Editing an antibody Fv against a Vibrio ANR family transcriptional regulator

Target, the Vibrio ANR family regulator: MNSRKKTYLELAQKAVREERRRDWLEAANFWLGASQNAYGINLEWSKVRFDFCCIRYGIRPSTFSTHYFQEKGIRSPFTRF

Starting Fv: VH: QVQLVQSGAEVKKPGSSVKVSCKASGGTFRNLLISWVRQAPGQGLEWMGWIIIAFGRTNYAQKFQGRVIITADESSNTAYMELNSLKSEDTAVYYCAKQSVYNPDDDSDSSGNALFIWGQGTMVTVSS VL: DIVLTQTPLSLPVSLGDQASISCRSSQSLVSSGGSTSLHWYLQKPGQSPKLLIYKVSNRASGVPDRFSGSGSGTDFTLKISRVEAEDLGVYFCSQLDNLLRYTFGAGTKLELK

The predicted pose of the binder on its target:
């Protein structure tokens, strides 16, 4: 298992541990760290879990602004055009 | 190994806007979390906001909410901070800085979400 | 917002002195998981800030062991056992709050008498 994937799994496992303990802020921070070692489905999963933990902690969506790269006519989820 | 290089000094009039760039090299740009911090002459550090590039999310300090816009352009590996409705008290050096990987249980891959790598700073002077 | 109060704001020293800088938080910085995101930076004249200490007591890479951090809850201290000329500058504490936002202390200027 390569170093990046090992680091992702370690941080994701720590994030899950903190979710089980209902330490939502710490879980969100671990998911953020996991995302820095992720791509593809793992990156998407870490984003979903980060959002979930923030909501459970009580950080409303309006606290964070959503921002995408300036891509010409292409949204990130629909970039395969 | 990430390096952050910022755009050059700017002189602006009150009421205008400034957009400071922060070009990253080394590492994978979309994996970066970039904060913006300013320092008025002779004053302390003031955090303005961050961007999680991979998530497309920003978070702003309450003081700057509504005036600051932090963006990123993956095609040029560059993050931007735009500050609108400039006043003389916005005269400052503006820094971009990269957050380290967060791992509070293990110090080998983390600096505890500290701002580990800083750009050289961009002086913005607001005067008439 | 969490306020970090640094004391003193100016700390005149002679080379070789011990130096001690305080950072006090308006709220406990201990997360429910027991970690504390309290960090220290040094800004030398004309330079960008550089990370010295992260998570209260961990020295960043290349930081000499004469720098030490301690504290818990709301009270934190940076200590320099023997001040050298390269240590002069402004020291800042910082924290990441429960809204994932940073705040900084006002800074402590370490300067020669």
């Amino acid at each position: 298992m390569n170093s990046r994937k090992k680091t992702y799994l370690e941080l994701a496992q720590k994030a899950v541990r903190e979710e089980r303990r209902r330490d939502w802020l710490e879980a969100a921070n671990f998911w953020l760290g996991a995302s820095q070692n992720a791509y593809g489905i793992n990156l998407e999963w870490s984003k979903v879990r980060f959002d979930f933990c923030c909501i459970r902690y009580g950080i409303r969506p309006s606290t964070f602004s959503t921002h995408y790269f300036q891509e010409k006519g292409i949204r990130s989820p629909f970039t395969r055009f | 190994q990430v390096q952050l290089v910022q755009s050059g000094a700017e002189v602006k009039k009150p009421g205008s806007s400034v957009k400071v760039s922060c070009k990253a090299s080394g590492g994978t740009f979309r994996n970066l979390l970039i904060s913006w911090v300013r320092q008025a002459p002779g004053q302390g550090l003031e955090w303005m906001g961050w961007i999680i590039i991979a998530f497309g999310r920003t978070n702003y300090a309450q003081k700057f909410q509504g005036r600051v816009i932090i963006t990123a352009d993956e095609s040029s590996n560059t993050a931007y901070m735009e500050l609108n409705s400039l006043k003389s008290e916005d005269t400052a050096v503006y820094y971009c800085a990269k957050q380290s990987v967060y791992n509070p249980d293990d110090d080998s891959d983390s600096s505890g979400n500290a701002l580990f790598i800083w750009g050289q700073g961009t002086m913005v002077t607001v005067s008439s | 917002d969490i306020v970090l109060t640094q004391t003193p704001l100016s700390l005149p020293v002679s080379l070789g002195d011990q130096a001690s800088i305080s950072c006090r938080s308006s709220q406990s910085l201990v997360s429910s998981g027991g970690s504390t995101s309290l960090h220290w930076y040094l800004q030398k004249p004309g330079q960008s800030p550089k990370l010295l200490i992260y998570k209260v007591s961990n020295r960043a890479s290349g930081v000499p062991d004469r720098f030490s951090g301690s504290g818990s809850g709301t009270d934190f201290t940076l200590k320099i056992s023997r001040v050298e000329a390269e240590d002069l500058g402004v020291y800042f504490c910082s924290q990441l709050d429960n809204l994932l936002r940073y705040t900084f202390g006002a800074g402590t200027k370490l300067e020669l008498k």

The site is mostly helical. Heavy CDR-H2 meets a hydrophobic patch around target L32 and F50, CDR-H3 lies across target L11, E26 and F30, and the light chain reaches target D23, L25, E26 and Y57. Numbering is sequential along each chain. Antibody residues are marked heavy or light, and unmarked residues belong to the target. All structures and outcomes here come from computation, not measurement.

1. Problem: What does heavy N103T, in CDR-H3, do to the starting design?

Solution: Predicted affinity rises, and this candidate becomes the current lead. Asparagine rests against target L11, whereas threonine only grazes it. The pose shifts, however, bringing heavy R57 against F64 and giving the heavy P104 backbone a hydrogen bond to K14. The benefit may come from this repositioning.

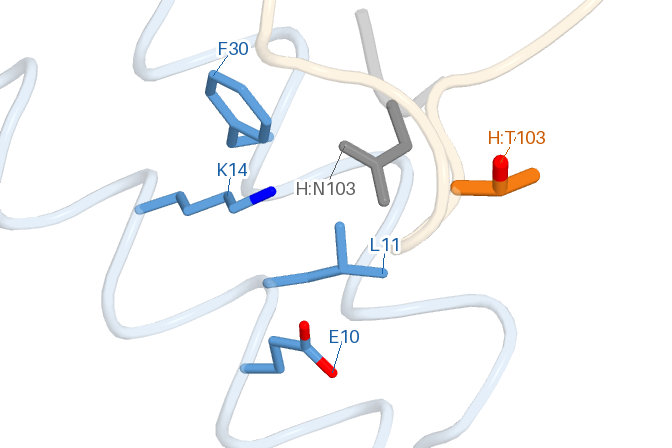
Heavy N103T is shown with the old side chain gray, the new one orange, and target E10, L11, K14 and F30 blue. Only one of the repeated predictions is pictured each time, with dashes for its possible hydrogen bonds; the text follows the consensus of the predictions, so the two can differ.

2. Problem: How does heavy R57I fare together with light D97F?

Solution: The pair comes out ahead in the prediction and is carried forward. In CDR-H2, isoleucine gives up arginine's salt bridge to D51 and contacts with F69 and F78, but keeps F64, which heavy N59 now also meets. In CDR-L3, phenylalanine brushes L25 and Y57, where aspartate has no steady partner. Both edits replace a charge near hydrophobic surface, a plausible benefit, though neither is tested alone.

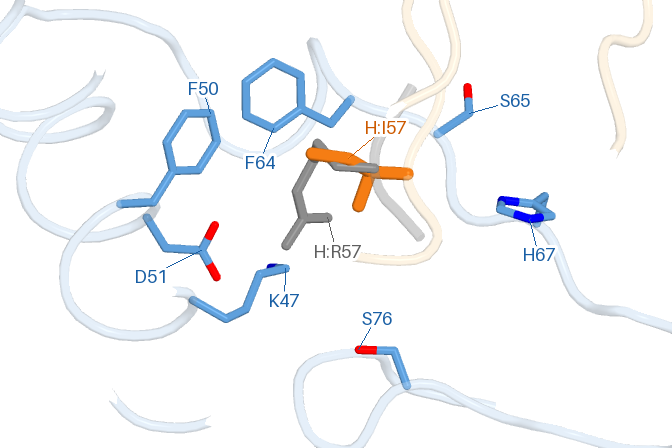
Heavy R57I is shown with target K47, F50, D51 and F64.

3. Problem: What follows from light S32G/N98A?

Solution: Predicted binding is essentially unchanged, and the current lead stays. Glycine in CDR-L1 loses serine's hydrogen bond to target D23, while alanine in CDR-L3 lies against Y57 as asparagine does. Neither polar side chain appears essential in this combination.

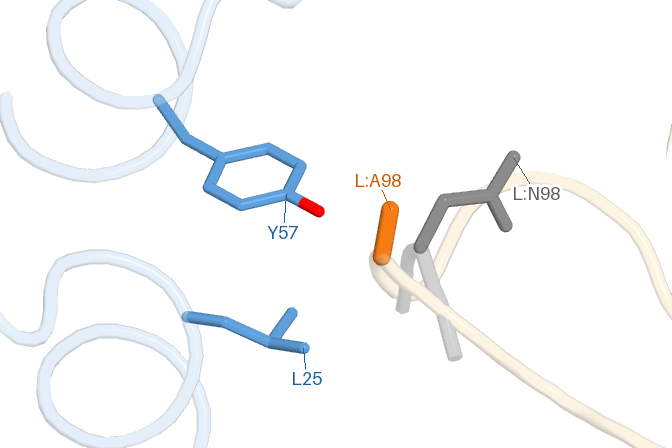
Light N98A appears beside target L25 and Y57.

4. Problem: Where does heavy I53N/I57V/V101S leave the design?

Solution: It comes out behind in the prediction and is set aside. Heavy V57 loses isoleucine's contact with F64, and heavy S101 keeps Q36 but lets go of L32 and G33. Heavy N53 gains only a faint contact with H67. Reduced hydrophobic coverage may outweigh new hydrogen bonds from heavy N31 to the target backbone at S35 and A38.

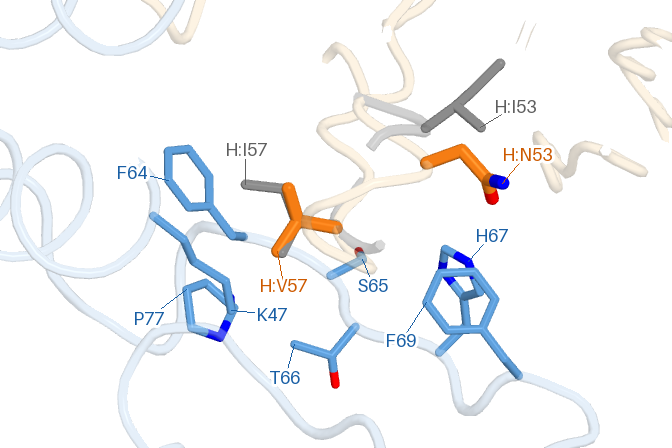
Heavy I53N/I57V is shown near target F64, S65 and H67.

5. Problem: What is the effect of heavy L33V/P104A with light S35N?

Solution: Predicted binding is improved, and all three edits join the current lead. Heavy V33, in CDR-H1, stays at the fringe of L32. Heavy A104 retains proline's contacts with E10 and L11 but not T7, and light N35 preserves the hydrogen bond to E26. Elsewhere, heavy I57 gains F50 and light S31 loses its bond to D23. Replacing proline may let CDR-H3 settle differently, but the contacts offer no clear explanation.

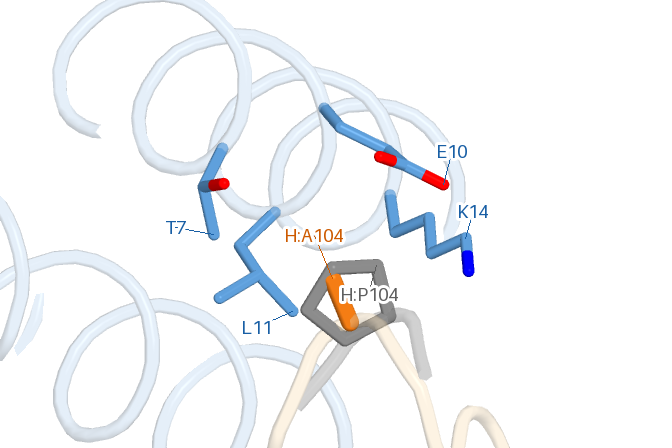
Heavy P104A is drawn with target T7, E10, L11 and K14.

6. Problem: How does the interface respond to heavy F55M/G56L with light S32P?

Solution: Predicted affinity falls sharply, so the edits are dropped. Heavy F55 sits among target L32, S35, S46, K47 and F50, and methionine fails to reach S35 and S46. Heavy L56 only skims S65. Light P32 trades a hydrogen bond with D23 for contact with R22. Poorer filling of the pocket may contribute, as may loop strain from removing a glycine and adding a proline.

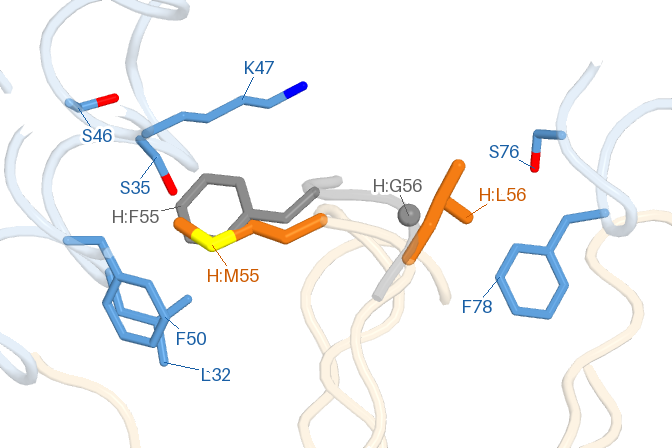
Heavy F55M/G56L is shown with target L32, S35, S46, K47 and F50.

7. Problem: What happens with light L99N alone?

Solution: The edit is predicted to be damaging and is not kept. This CDR-L3 leucine lies against target L25 and F50, whereas asparagine makes only glancing contacts with Y57, G58, I59 and T63. Neighbouring light N98 also loses Y57. The two side chains are similar in size, so the likely problem is a polar amide facing a hydrophobic surface.

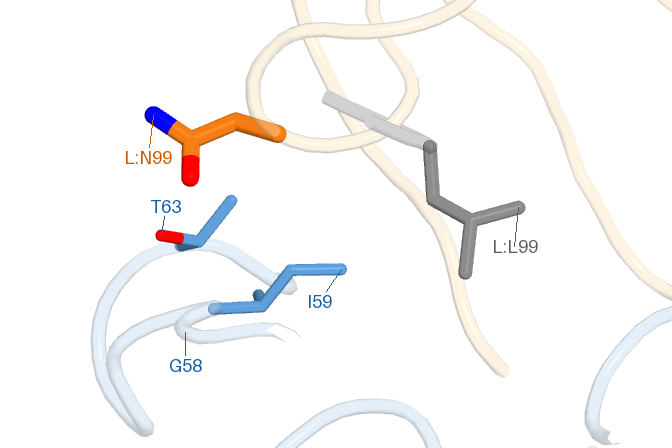
Light L99N is shown near target G58, I59 and T63, with the old binder laid onto the new pose.

8. Problem: What comes of heavy I57L with light N35R/F97Y?

Solution: Predicted affinity holds about level, leaving the current lead in place. Light R35 turns a hydrogen bond with E26 into a salt bridge, and light Y97 bonds to D23 and settles against L25. Heavy L57 keeps F50 but exchanges F64 for P61. The pose shifts, and hydrogen bonds to the backbone of Q36 and S65 disappear, perhaps cancelling the gains.

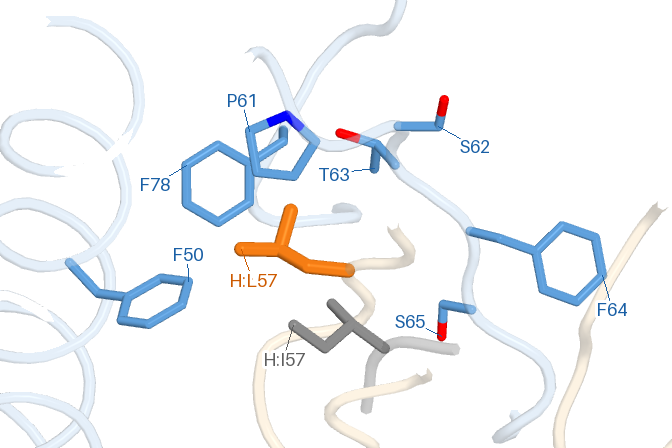
Heavy I57L appears with target F50, P61, F64 and S65.

9. Problem: How does heavy F55V/Y102S compare with the current lead?

Solution: Predicted binding is greatly reduced, and the candidate is discarded. The model cannot place it reliably on the target, so its contacts are unknown. In the current lead, heavy F55 fills the pocket by L32 and F50, while heavy Y102 lies along E26, N29 and F30 and hydrogen bonds to E26. These rings probably anchor the complex, though their shares cannot be separated.

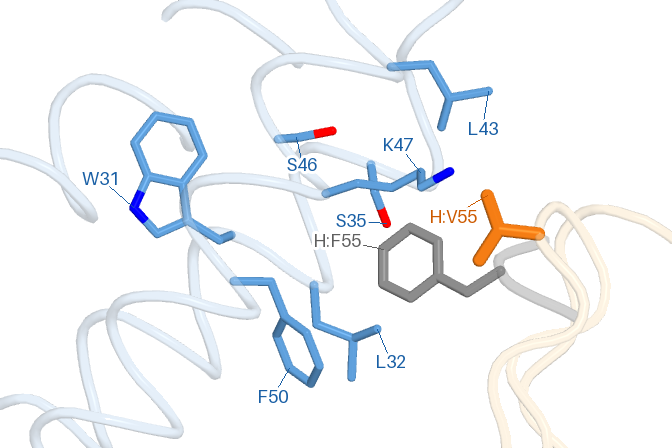
Heavy F55V is drawn with target L32, S35, S46, K47 and F50.

10. Problem: What does heavy W50I/F55Y do alongside light L100F?

Solution: This candidate comes out behind in the prediction and goes no further. Heavy Y55 stays in the pocket and adds hydrogen bonds to S46, and light F100 extends from I59 to F50 and C54. Heavy I50, however, loses tryptophan's contact with F64. Heavy N59 also leaves F64, and light N98 leaves Y57. Those losses may dominate, or burying a hydroxyl may cost more than its bonds return.

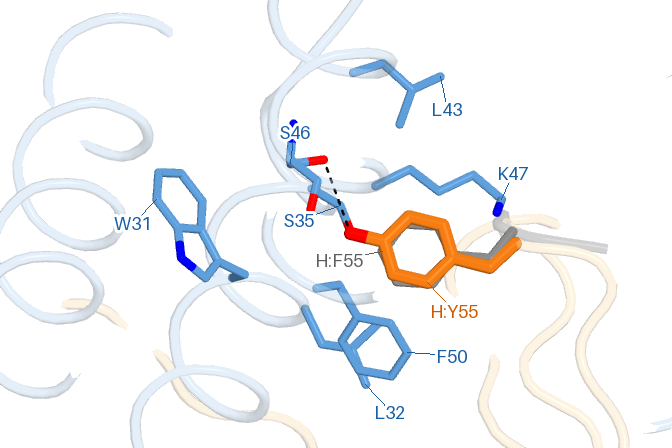
Heavy F55Y is shown among target L32, S35, S46, K47 and F50.

11. Problem: What results from heavy I52V/G56A with light N35T?

Solution: Predicted affinity falls, and the current lead stands. Heavy V52 still meets L32 and F50, but heavy A56 loses glycine's faint contacts with S65 and T66, and light T35 no longer hydrogen bonds to E26. The pose shifts, breaking bonds to the backbone of Q36 and S65 and moving heavy W50 from F64 to F50. The lost hydrogen bonds are a plausible cause.

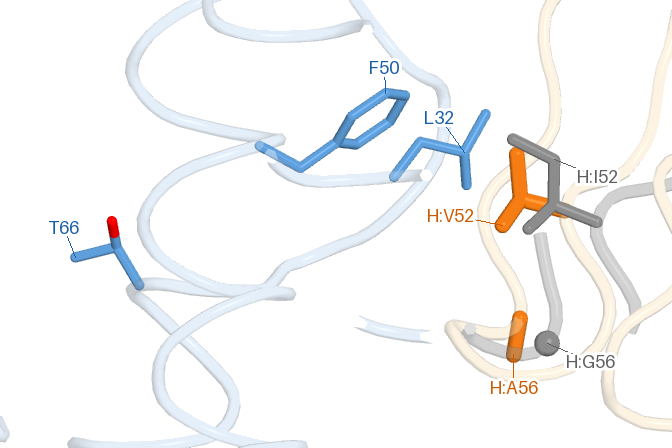
Heavy I52V/G56A appears beside target L32, F50 and T66.

12. Problem: How does heavy A114T, in CDR-H3, fare?

Solution: It is predicted to be tolerated, but is not adopted. Neither alanine nor threonine steadily contacts the target, and a closer approach of heavy V33 to L32 makes no evident difference.

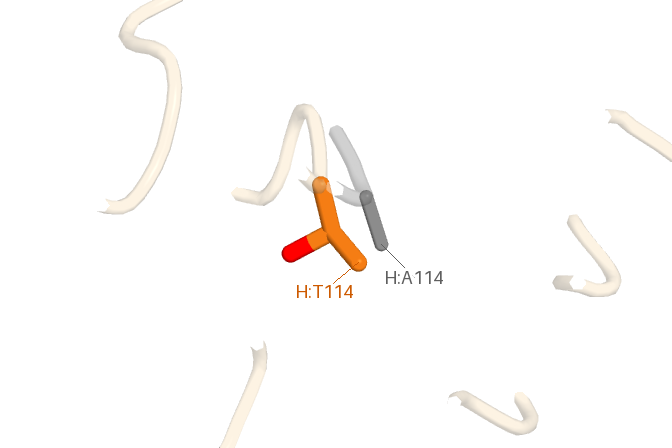
Heavy A114T is shown with no target residue close enough to draw.

13. Problem: What about heavy T28I, in CDR-H1?

Solution: Predicted binding stays about the same, and threonine is retained. Neither residue has a steady target partner, so the added hydrophobic surface presumably has nothing to cover.

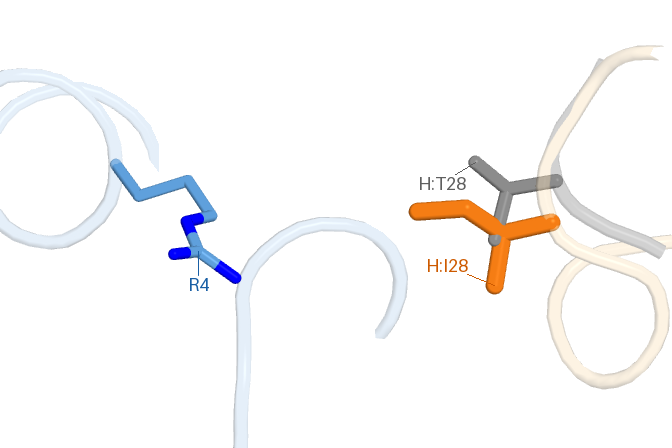
Heavy T28I is drawn with target R4.

14. Problem: What does a negative charge from heavy T103D do?

Solution: The candidate finishes level in the prediction, so the current lead remains. Aspartate, like threonine, only grazes target L11. Its charge can probably stay in water at this edge of the interface.

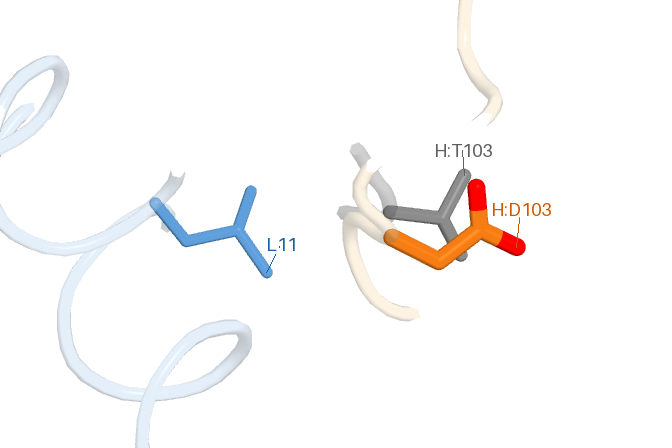
Heavy T103D appears next to target L11.

15. Problem: How does light F97I/N98A affect the design?

Solution: The pair is predicted to be tolerated, with no gain to carry forward. Light I97 brushes L25 and Y57 just as phenylalanine does, suggesting that a ring is unnecessary there. Light A98 loses Y57 and light L99 loses L25, so these particular contacts seem dispensable.

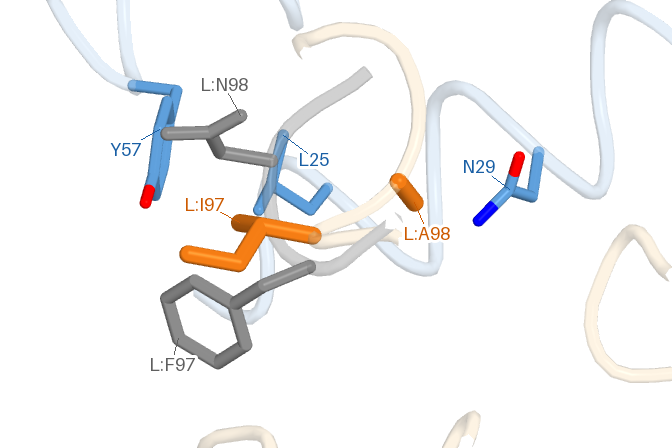
Light F97I/N98A is shown with target L25, N29 and Y57.

16. Problem: What follows from heavy T58S with light N98K/L99F?

Solution: Predicted binding is reduced, and the edits are left out. Heavy S58 loses the backbone-to-backbone hydrogen bond with S65. Light F99 meets I59 instead of L25 and F50, while light K98 makes a backbone hydrogen bond to Y57. The ring may fit leucine's space poorly, and threonine's branching may help shape CDR-H2, but neither effect is isolated.

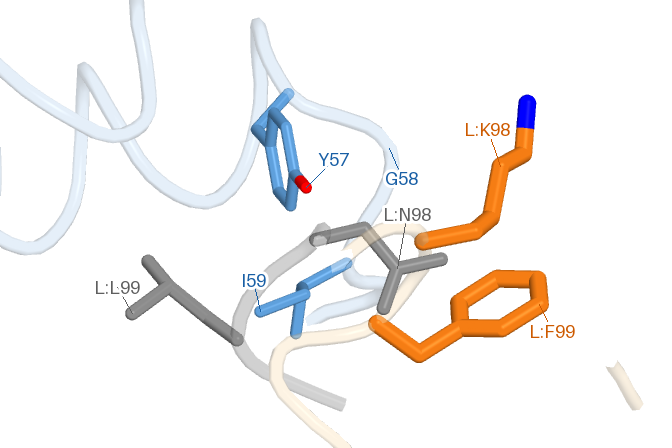
Light N98K/L99F is shown near target Y57, G58 and I59, with the old binder laid onto the new pose.

The best design overall is candidate 5, carrying heavy L33V/R57I/N103T/P104A and light S35N/D97F. It comes out far ahead of the start in the prediction, and its interface is modelled with moderate confidence.

Final Fv: VH: QVQLVQSGAEVKKPGSSVKVSCKASGGTFRNLVISWVRQAPGQGLEWMGWIIIAFGITNYAQKFQGRVIITADESSNTAYMELNSLKSEDTAVYYCAKQSVYTADDDSDSSGNALFIWGQGTMVTVSS VL: DIVLTQTPLSLPVSLGDQASISCRSSQSLVSSGGNTSLHWYLQKPGQSPKLLIYKVSNRASGVPDRFSGSGSGTDFTLKISRVEAEDLGVYFCSQLFNLLRYTFGAGTKLELK

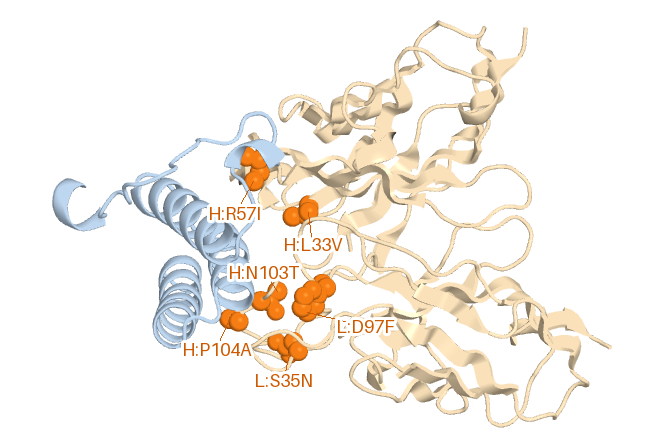
The whole final complex is shown with the target pale blue, the binder pale orange, and side chains that differ from the start as orange spheres.

What does this target want from a binder? The predictions favor a hydrophobic centre over target L25, L32, F50 and F64, supplied by heavy W50, I52, F55, I57 and V101 and light L99. Leucine at light 99 has the most direct support, from a single edit. Combined edits point to aromatic rings at heavy F55 and Y102, and to isoleucine or leucine at heavy 57.

Around that centre, the predictions favor hydrogen bond donors that reach target E26, from heavy Y102 and light 35, and a pose in which heavy N31 and T58 bond to the target backbone at Q36 and S65. Heavy 28 and 114 tolerate the changes tried, as does light 97 among bulky, uncharged residues, and heavy 103 accepts threonine or aspartate.

The changes to avoid, on these predictions, are making the centre polar and removing its aromatic rings. Heavy G56 is also worth keeping, since both candidates that replace it fall behind, although each carries other edits. An added hydrogen bond or salt bridge is no assurance of higher predicted affinity when existing contacts are lost along the way.